Student: One residue of Toxin Doc, our target, catches my eye: an arginine that the binder meets with an acidic side chain. These are the two chains.
Target, Toxin Doc: MRWIEINTVKEIHRRVIKVTGGIDAIRDESLLESAVLVPLATFGGRDLYPDLLTKVAVLLERLTNNHPFVDGNKRTAFVAAATVLKDNGLDLRASQQEVVEFMLAVAEGRLEFKNIKGWIEAHI
Starting binder, the first template: DIEERLEELAKRTDSEDASAALDFFREVQERLEKYPPKDEEFRKKLAEFQDEFLKFLLEYYGLFELQ
Where does that arginine sit in the interface?

Tutor: It is the target's R15, on a helix, and the binder's D51 forms salt bridges with it and with the target's K18. D51 lies on the binder's helix 3. Helix 2 lies against another stretch of the target, around K86, and the binder's C-terminal tail covers a greasy patch around F78. Everything here, poses and outcomes alike, is computed from predicted structures judged at the interface, not measured. Whether any of these designs really binds is unknown.

Student: Trial 1 makes four replacements: D to F at position 23, L to I at 58, L to A at 63 and E to D at 65. Were the binder to carry them, how would it fare against the template?

Tutor: Likely far worse, so the template stays. The model no longer places the binder with confidence. Before, D23 paired its charge with the target's K86, L58 rested on V19, L63 on F78 and E65 on V100. Alanine is much smaller than leucine, so lost grease at 63 may contribute, but four changes together can't be separated.

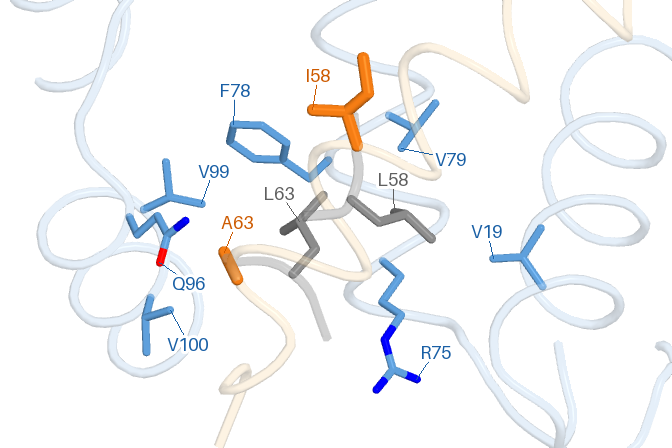
L to A at position 63 and L to I at position 58, laid onto the earlier pose, near the target's F78, V99 and V19; old side chains are gray, new ones orange and target residues blue. Each close-up shows one of several predicted models, with close polar atoms joined by dashes; some don't hold up in repeat predictions, and the text doesn't count them.

Student: Trial 2 isolates position 23, on helix 2. Say we engineer D to V there. Gain, loss, or no real change in binding?

Tutor: A predicted loss, a plain one; the template stays. V23 still lies against the target's K86, but the salt bridge is gone. Valine carries no charge, which probably explains the drop. Small new contacts from R26 to D87 and Q29 to E11 don't appear to compensate.

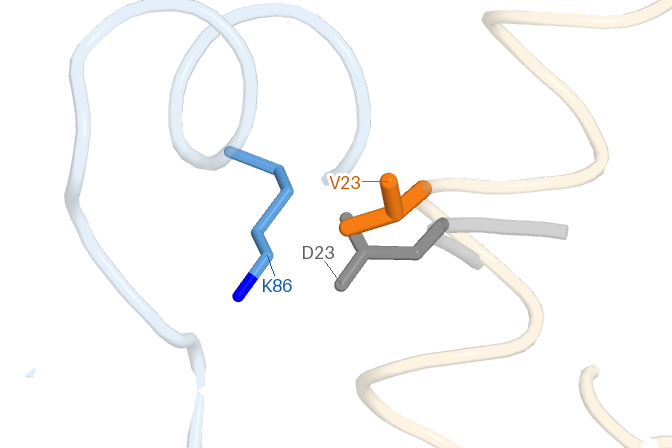
D to V at position 23, beside the target's K86.

Student: Trial 3 is F to W at position 25, also on helix 2. What is the expected binding outcome?

Tutor: Probably diminished binding, so it isn't kept. Oddly, W25 touches more than F25 did: the target's I12 as before, and now R15 too. D51 loses its contact with V19, yet A47 gains a backbone hydrogen bond to R15. The contacts don't really explain this result.

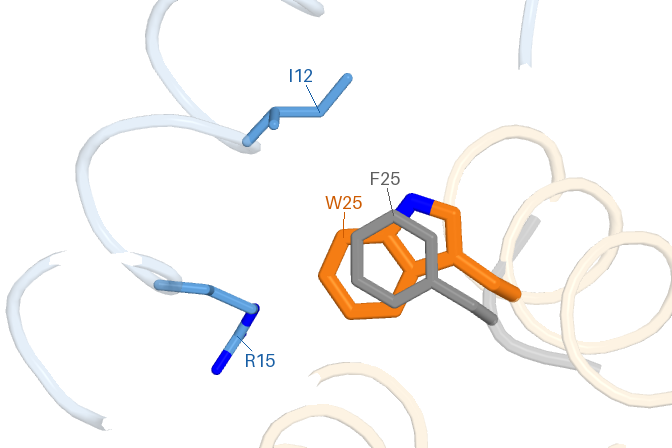
F to W at position 25, beside the target's I12 and R15.

Student: Trial 4 is Y to S at position 61, on helix 3. Does it disrupt the binder's association with the target?

Tutor: Yes, the prediction is severe disruption, and the template is unchanged. Y61 lays its ring against the target's F78 and V99, and its side chain hydrogen-bonds to the backbone of L92. Serine has no ring and is much shorter, so it probably can't do both jobs. The model loses confidence in the pose.

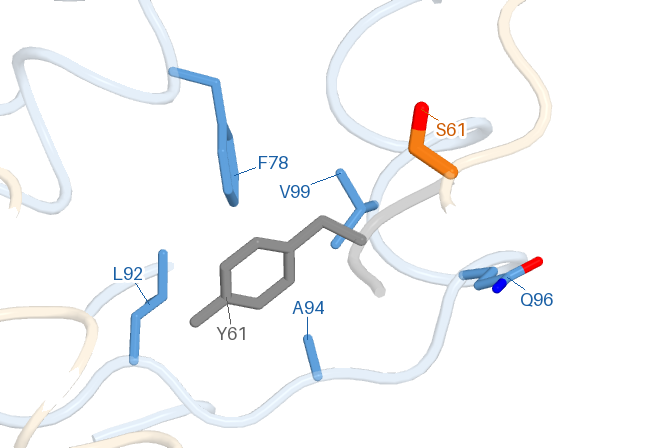
Y to S at position 61, laid onto the earlier pose, near the target's F78, L92 and V99.

Student: Trial 5 is L to T at position 66, in the tail. Would that be a gain or a loss for binding?

Tutor: A loss, by the prediction, and a plain one; the template stays. L66 sat against the target's K74, M103 and L104, with a backbone hydrogen bond to R75. T66 ends up only loosely near T20, G21, G22 and R75. Threonine is smaller and more polar, so it likely suits that greasy spot less well.

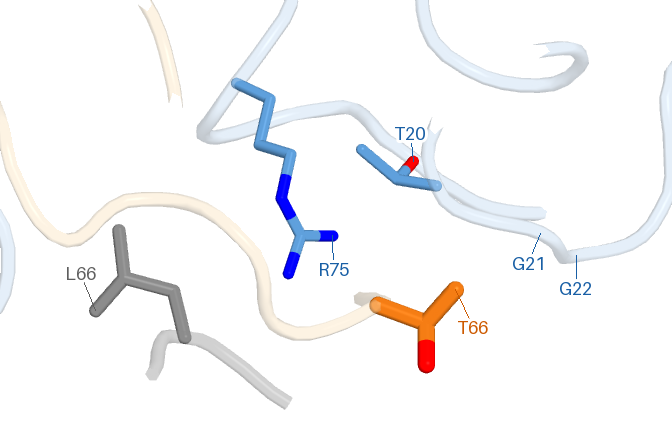
L to T at position 66, with the old binder laid onto the new pose, near the target's T20, G21, G22 and R75.

Student: Trial 6 is L to I at position 63, where the tail begins. Stronger binder, weaker binder, or no change?

Tutor: Stronger binder, by prediction, so I63 joins the template. The contacts don't explain why. I63 still rests on the target's F78 but loses its backbone hydrogen bond to R75, as does F64. Q50 loses its hydrogen bond to R15, and L58 its touch on V19. The one gain is a backbone hydrogen bond from Y60 to Q96.

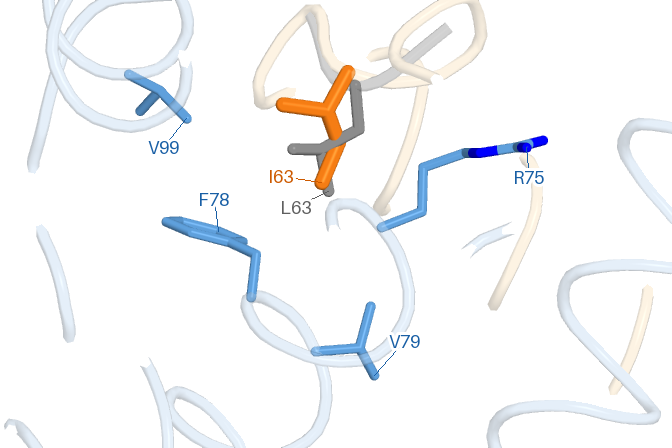
L to I at position 63, near the target's R75, F78 and V99.

Student: Trial 7 goes to the arginine's partner: D to Y at position 51. Were the binder to carry it, how would it fare against the template?

Tutor: Likely far worse, so it is dropped. D51 held salt bridges with the target's R15 and K18 and lay against V19. Tyrosine is bulky and neutral, so it can't answer those positive charges, a probable reason the modelled pose becomes unreliable.

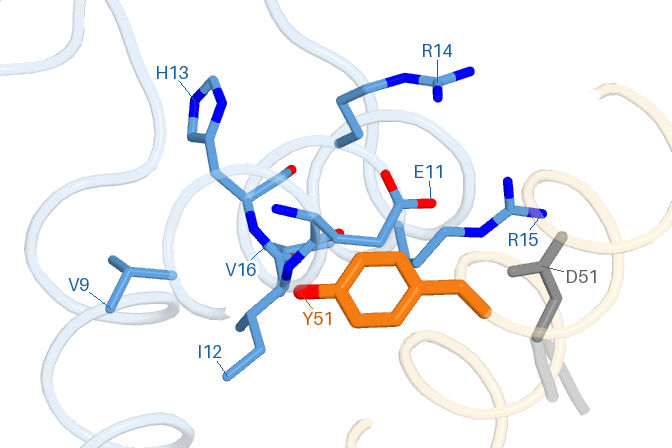
D to Y at position 51, laid onto the earlier pose, near the target's I12, R15 and V16.

Student: Trial 8 returns to position 61 with Y to Q. Glutamine is longer than serine and can hydrogen-bond. Gain, loss, or no real change?

Tutor: A large predicted loss, and the template stays. Again the pose can't be trusted. Glutamine could in principle hydrogen-bond as Y61 does to the backbone of the target's L92, but it has no aromatic ring to set against F78 and V99. With serine failing in the predictions too, the ring looks important.

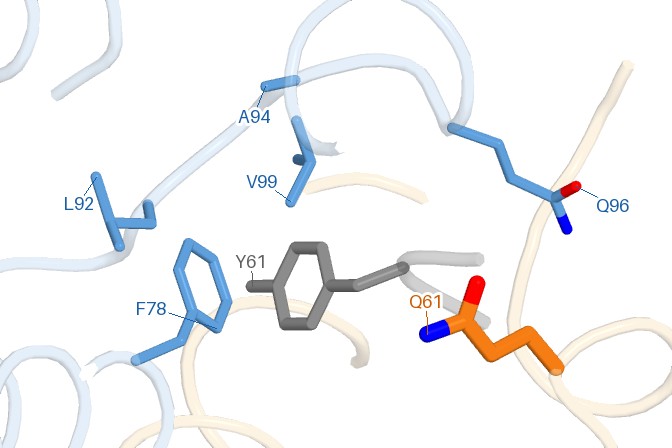
Y to Q at position 61, laid onto the earlier pose, near the target's F78, L92 and V99.

Student: Trial 9 reverses a charge on helix 2: E to R at position 33. What is the expected outcome?

Tutor: Probably unchanged binding, so it isn't carried forward. E33 only grazed the target's T8 and E11, and R33 only grazes E5. D23 loses some contact with K86. A side chain this loosely engaged probably has little to lose.

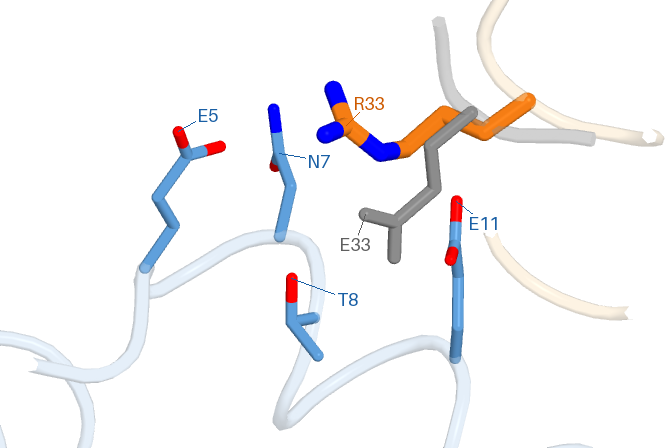
E to R at position 33, near the target's E5, T8 and E11.

Student: Trial 10 is another charge reversal, on helix 3: E to K at position 59. Does it disrupt association?

Tutor: No, association is predicted to improve, and K59 joins I63 in the template. Position 59 meets the target through its backbone, hydrogen-bonded to Q96, and that bond survives. F25 loses contact with R15, and L57 with V79. Nothing in the contacts accounts for the gain.

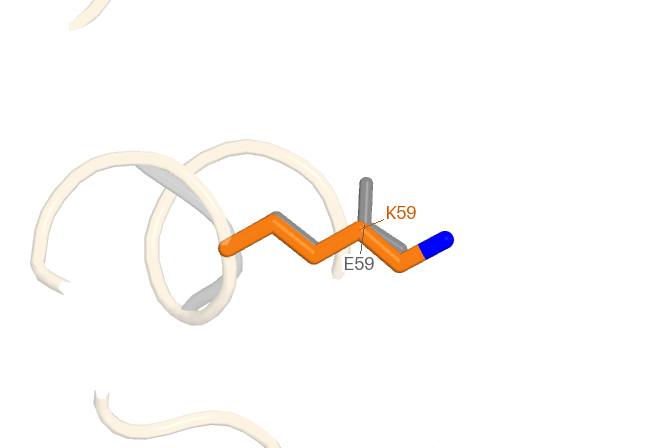
E to K at position 59, with no target residue close enough to be drawn.

Student: Trial 11 combines Q to E at position 50, Y to T at 60, Y to V at 61 and L to I at 66. Would the set be a gain or a loss?

Tutor: A large loss, by prediction; the template stays. Q50 lay against the target's R15, Y60 had its backbone bond to Q96, and Y61 and L66 held their places on the greasy patch. None is now placed confidently. Valine at 61 has no ring, which fits the earlier trials there, but the set doesn't isolate it.

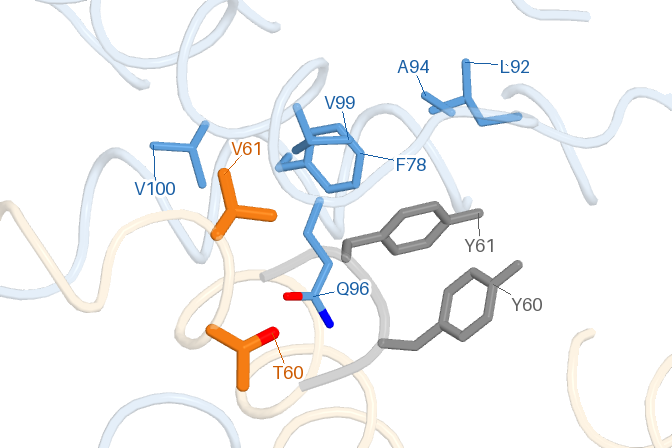
Y to V at position 61 and Y to T at position 60, laid onto the earlier pose, near the target's F78, L92, Q96 and V99.

Student: Trial 12 puts a proline on helix 2: S to P at position 19. Stronger, weaker, or no change?

Tutor: No change, by prediction, and the template stays. S19 hydrogen-bonded to the target's K86 and D91. P19 keeps a backbone hydrogen bond to K86 and rests against D91 and R93. Elsewhere, Y61 now touches L92, while Y60 loses its bond to Q96. The gains and losses may simply offset each other.

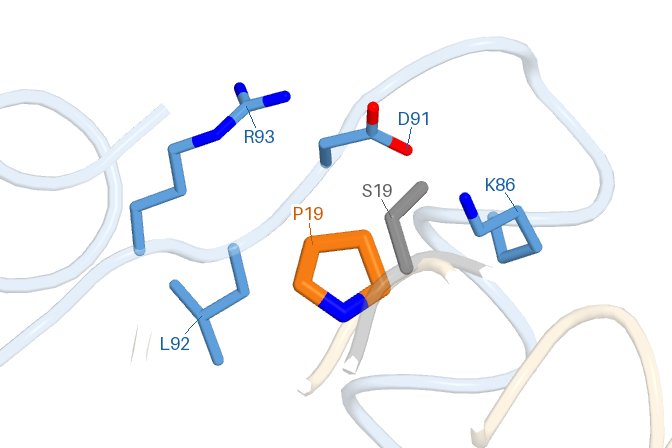
S to P at position 19, near the target's K86, D91 and R93.

Student: Trial 13 is R to I at position 26, on helix 2. How would it fare against the template?

Tutor: Likely on par, so it isn't adopted. R26 lay along the target's T83 and paired its charge with D87. I26 gives up that salt bridge but touches both T83 and K86. Greasy contact perhaps makes up for the lost charge pair.

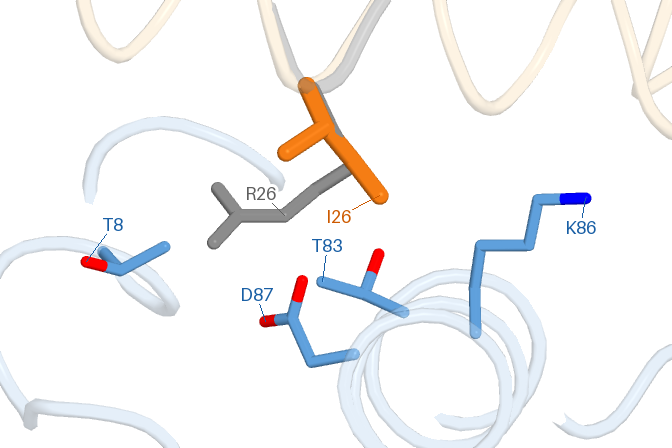
R to I at position 26, near the target's T83, K86 and D87.

Student: Trial 14 brings Q to M at position 50, L to F at 58, Y to L at 60 and L to F at 66. Gain, loss, or no real change?

Tutor: A large predicted loss; the template stays. Q50 touched the target's R15, L58 lightly met V19, T20 and V79, Y60 held Q96 through its backbone, and L66 sat on K74, M103 and L104. The pose is no longer reliable. Phenylalanine is bulkier than leucine and may crowd either site, but no single change can be blamed.

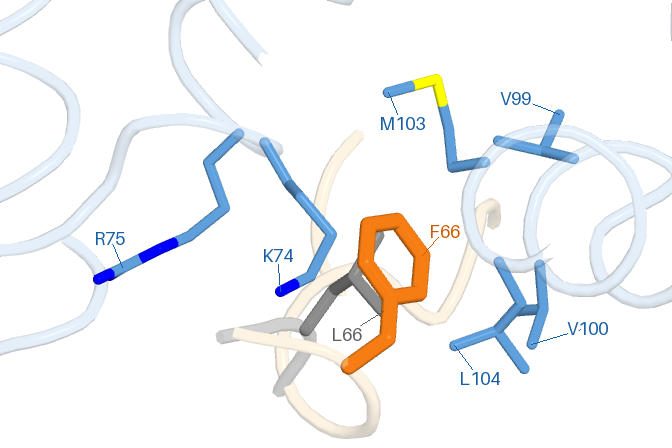
L to F at position 66, near the target's K74, R75, M103 and L104.

Student: Trial 15 has E to V at position 33, Y to E at 60, G to N at 62 and, again, L to F at 66. What is the expected outcome?

Tutor: Probably much diminished binding, and nothing is kept. E33 had a hydrogen bond to the target's T8, Y60 its backbone bond to Q96, and G62 a light touch on Q96 and V100. The model can't settle the pose. F66 has now appeared in two failing sets, which invites suspicion of its bulk but doesn't prove it.

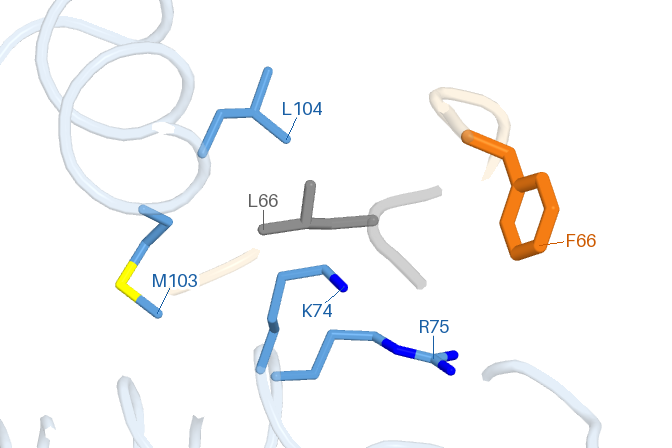
L to F at position 66, laid onto the earlier pose, near the target's K74, R75, M103 and L104.

Student: Trial 16 is F to I at position 56, on helix 3. Does it disrupt association?

Tutor: No, association is predicted to be unaffected, and the template stays. Neither F56 nor I56 has a lasting contact with the target, which probably explains the indifference. F25 regains R15 and L57 regains V79, with no predicted benefit.

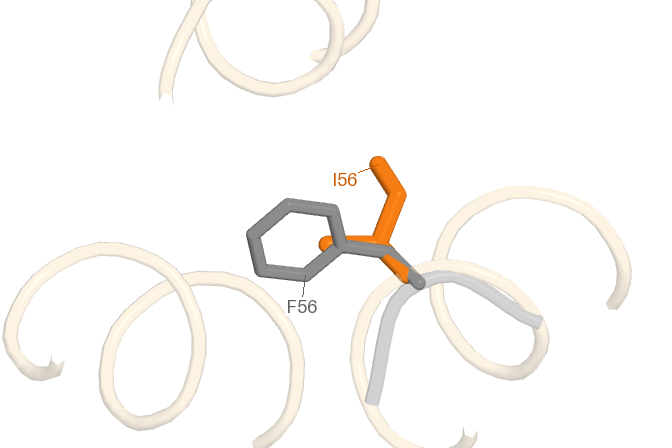
F to I at position 56, with no target residue close enough to be drawn.

Student: Trial 17 combines R to I at position 26, Q to M at 29, A to L at 47 and I back to L at 63. A gain or a loss?

Tutor: A gain, by prediction, so all four enter the template. M29 rests firmly on the target's T8, E11 and I12, which Q29 only brushed. L63 recovers its backbone bond to R75 and reaches V99 and M103 as well as F78. I26 behaves as it did alone, and L47 touches R15 as lightly as alanine did. More greasy contact is a plausible reason, but the credit can't be divided.

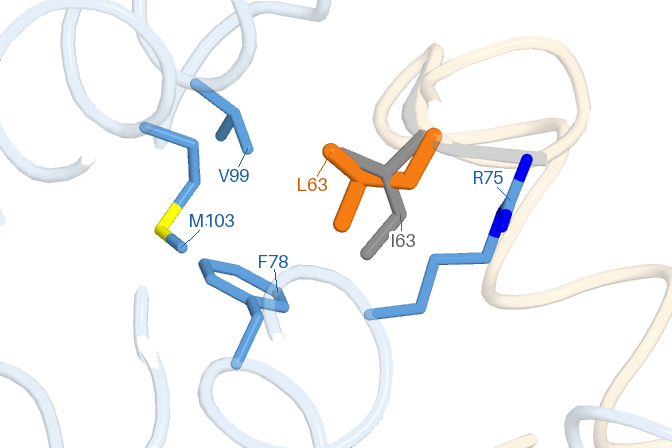
I to L at position 63, near the target's R75, F78, V99 and M103.

Student: Trial 18 has S to A at position 19, L to V at 22, I to K at 26 and E to M at 65. Stronger, weaker, or no change?

Tutor: Much weaker, by prediction; the template stays. S19 hydrogen-bonded to the target's K86 and D91, L22 lay on A82 and K86, I26 on T83 and K86, and E65 merely brushed R75. Confidence in the pose disappears. Valine is smaller than leucine, so thinner packing at 22 may contribute, though the set hides each share.

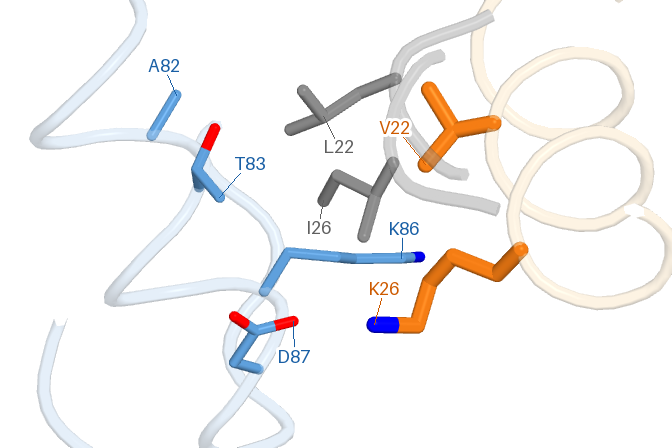
L to V at position 22 and I to K at position 26, near the target's A82, T83, K86 and D87.

Student: Trial 19 has E to D at position 30, L to F at 63, F to W at 64 and E to K at 65. How would it fare?

Tutor: Likely far worse than the template, so it is rejected. F63 still covers the target's F78, V99 and M103, but its backbone bond to R75 goes. W64 loses both T20 and its own bond to R75, L66 loses its bond there too, and Y61 lets go of L92. D30 and K65 have no lasting contact. The larger rings may push the tail out of place, though the changes came together.

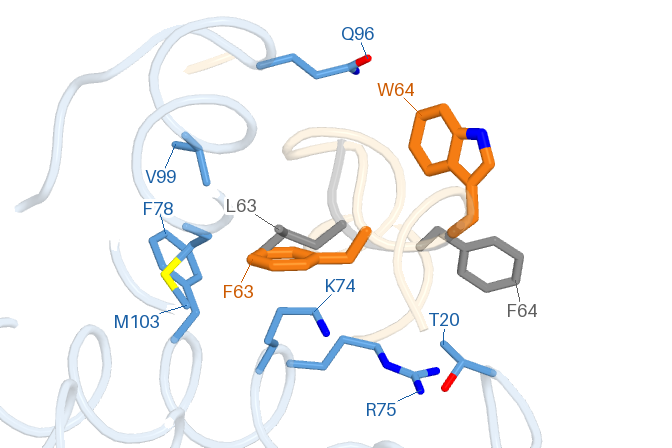
L to F at position 63 and F to W at position 64, near the target's T20, R75, F78 and V99.

Student: So which design finishes best, and what separates it from the start?

Tutor: The one from trial 17, predicted to be far better than the start. It differs by I26, M29, L47 and K59; position 63 is leucine again.
Final binder: DIEERLEELAKRTDSEDASAALDFFIEVMERLEKYPPKDEEFRKKLLEFQDEFLKFLLKYYGLFELQ

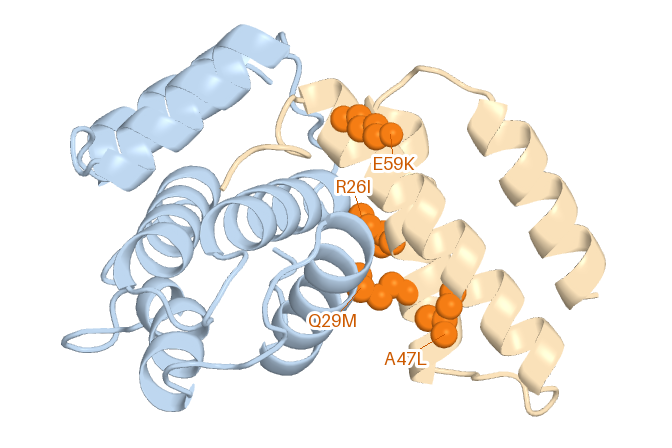
The whole final complex, with the target pale blue, the binder pale orange, and the side chains that differ from the start as orange spheres.

Student: What does this target want from a binder, then?

Tutor: The predictions favor three things. First, charges that answer its own: an acid at 51 for the target's R15, and an acid at 23 for K86. Swapping either for an uncharged side chain looks costly.

Second, a ring at 61 over F78 and V99, with a side chain that can also reach the backbone of L92. Serine and glutamine each fail there alone in the predictions.

Third, greasy side chains of the right size. Leucine suits 66 better than threonine, and phenylalanine there appears only in failing sets. At 63, leucine and isoleucine both appear in favored designs, while alanine and phenylalanine appear only in failing sets. On helix 2, keep phenylalanine rather than tryptophan at 25. Leucine at 22 and methionine at 29 look promising, but neither was isolated.

Position 26 accepts arginine or isoleucine, 19 accepts serine or proline, and 33 and 56 tolerate the single changes tried. Lysine at 59 is favored for reasons the contacts don't show. Above all, avoid removing the charges at 23 and 51 or the ring at 61, and be wary of extra bulk in the tail.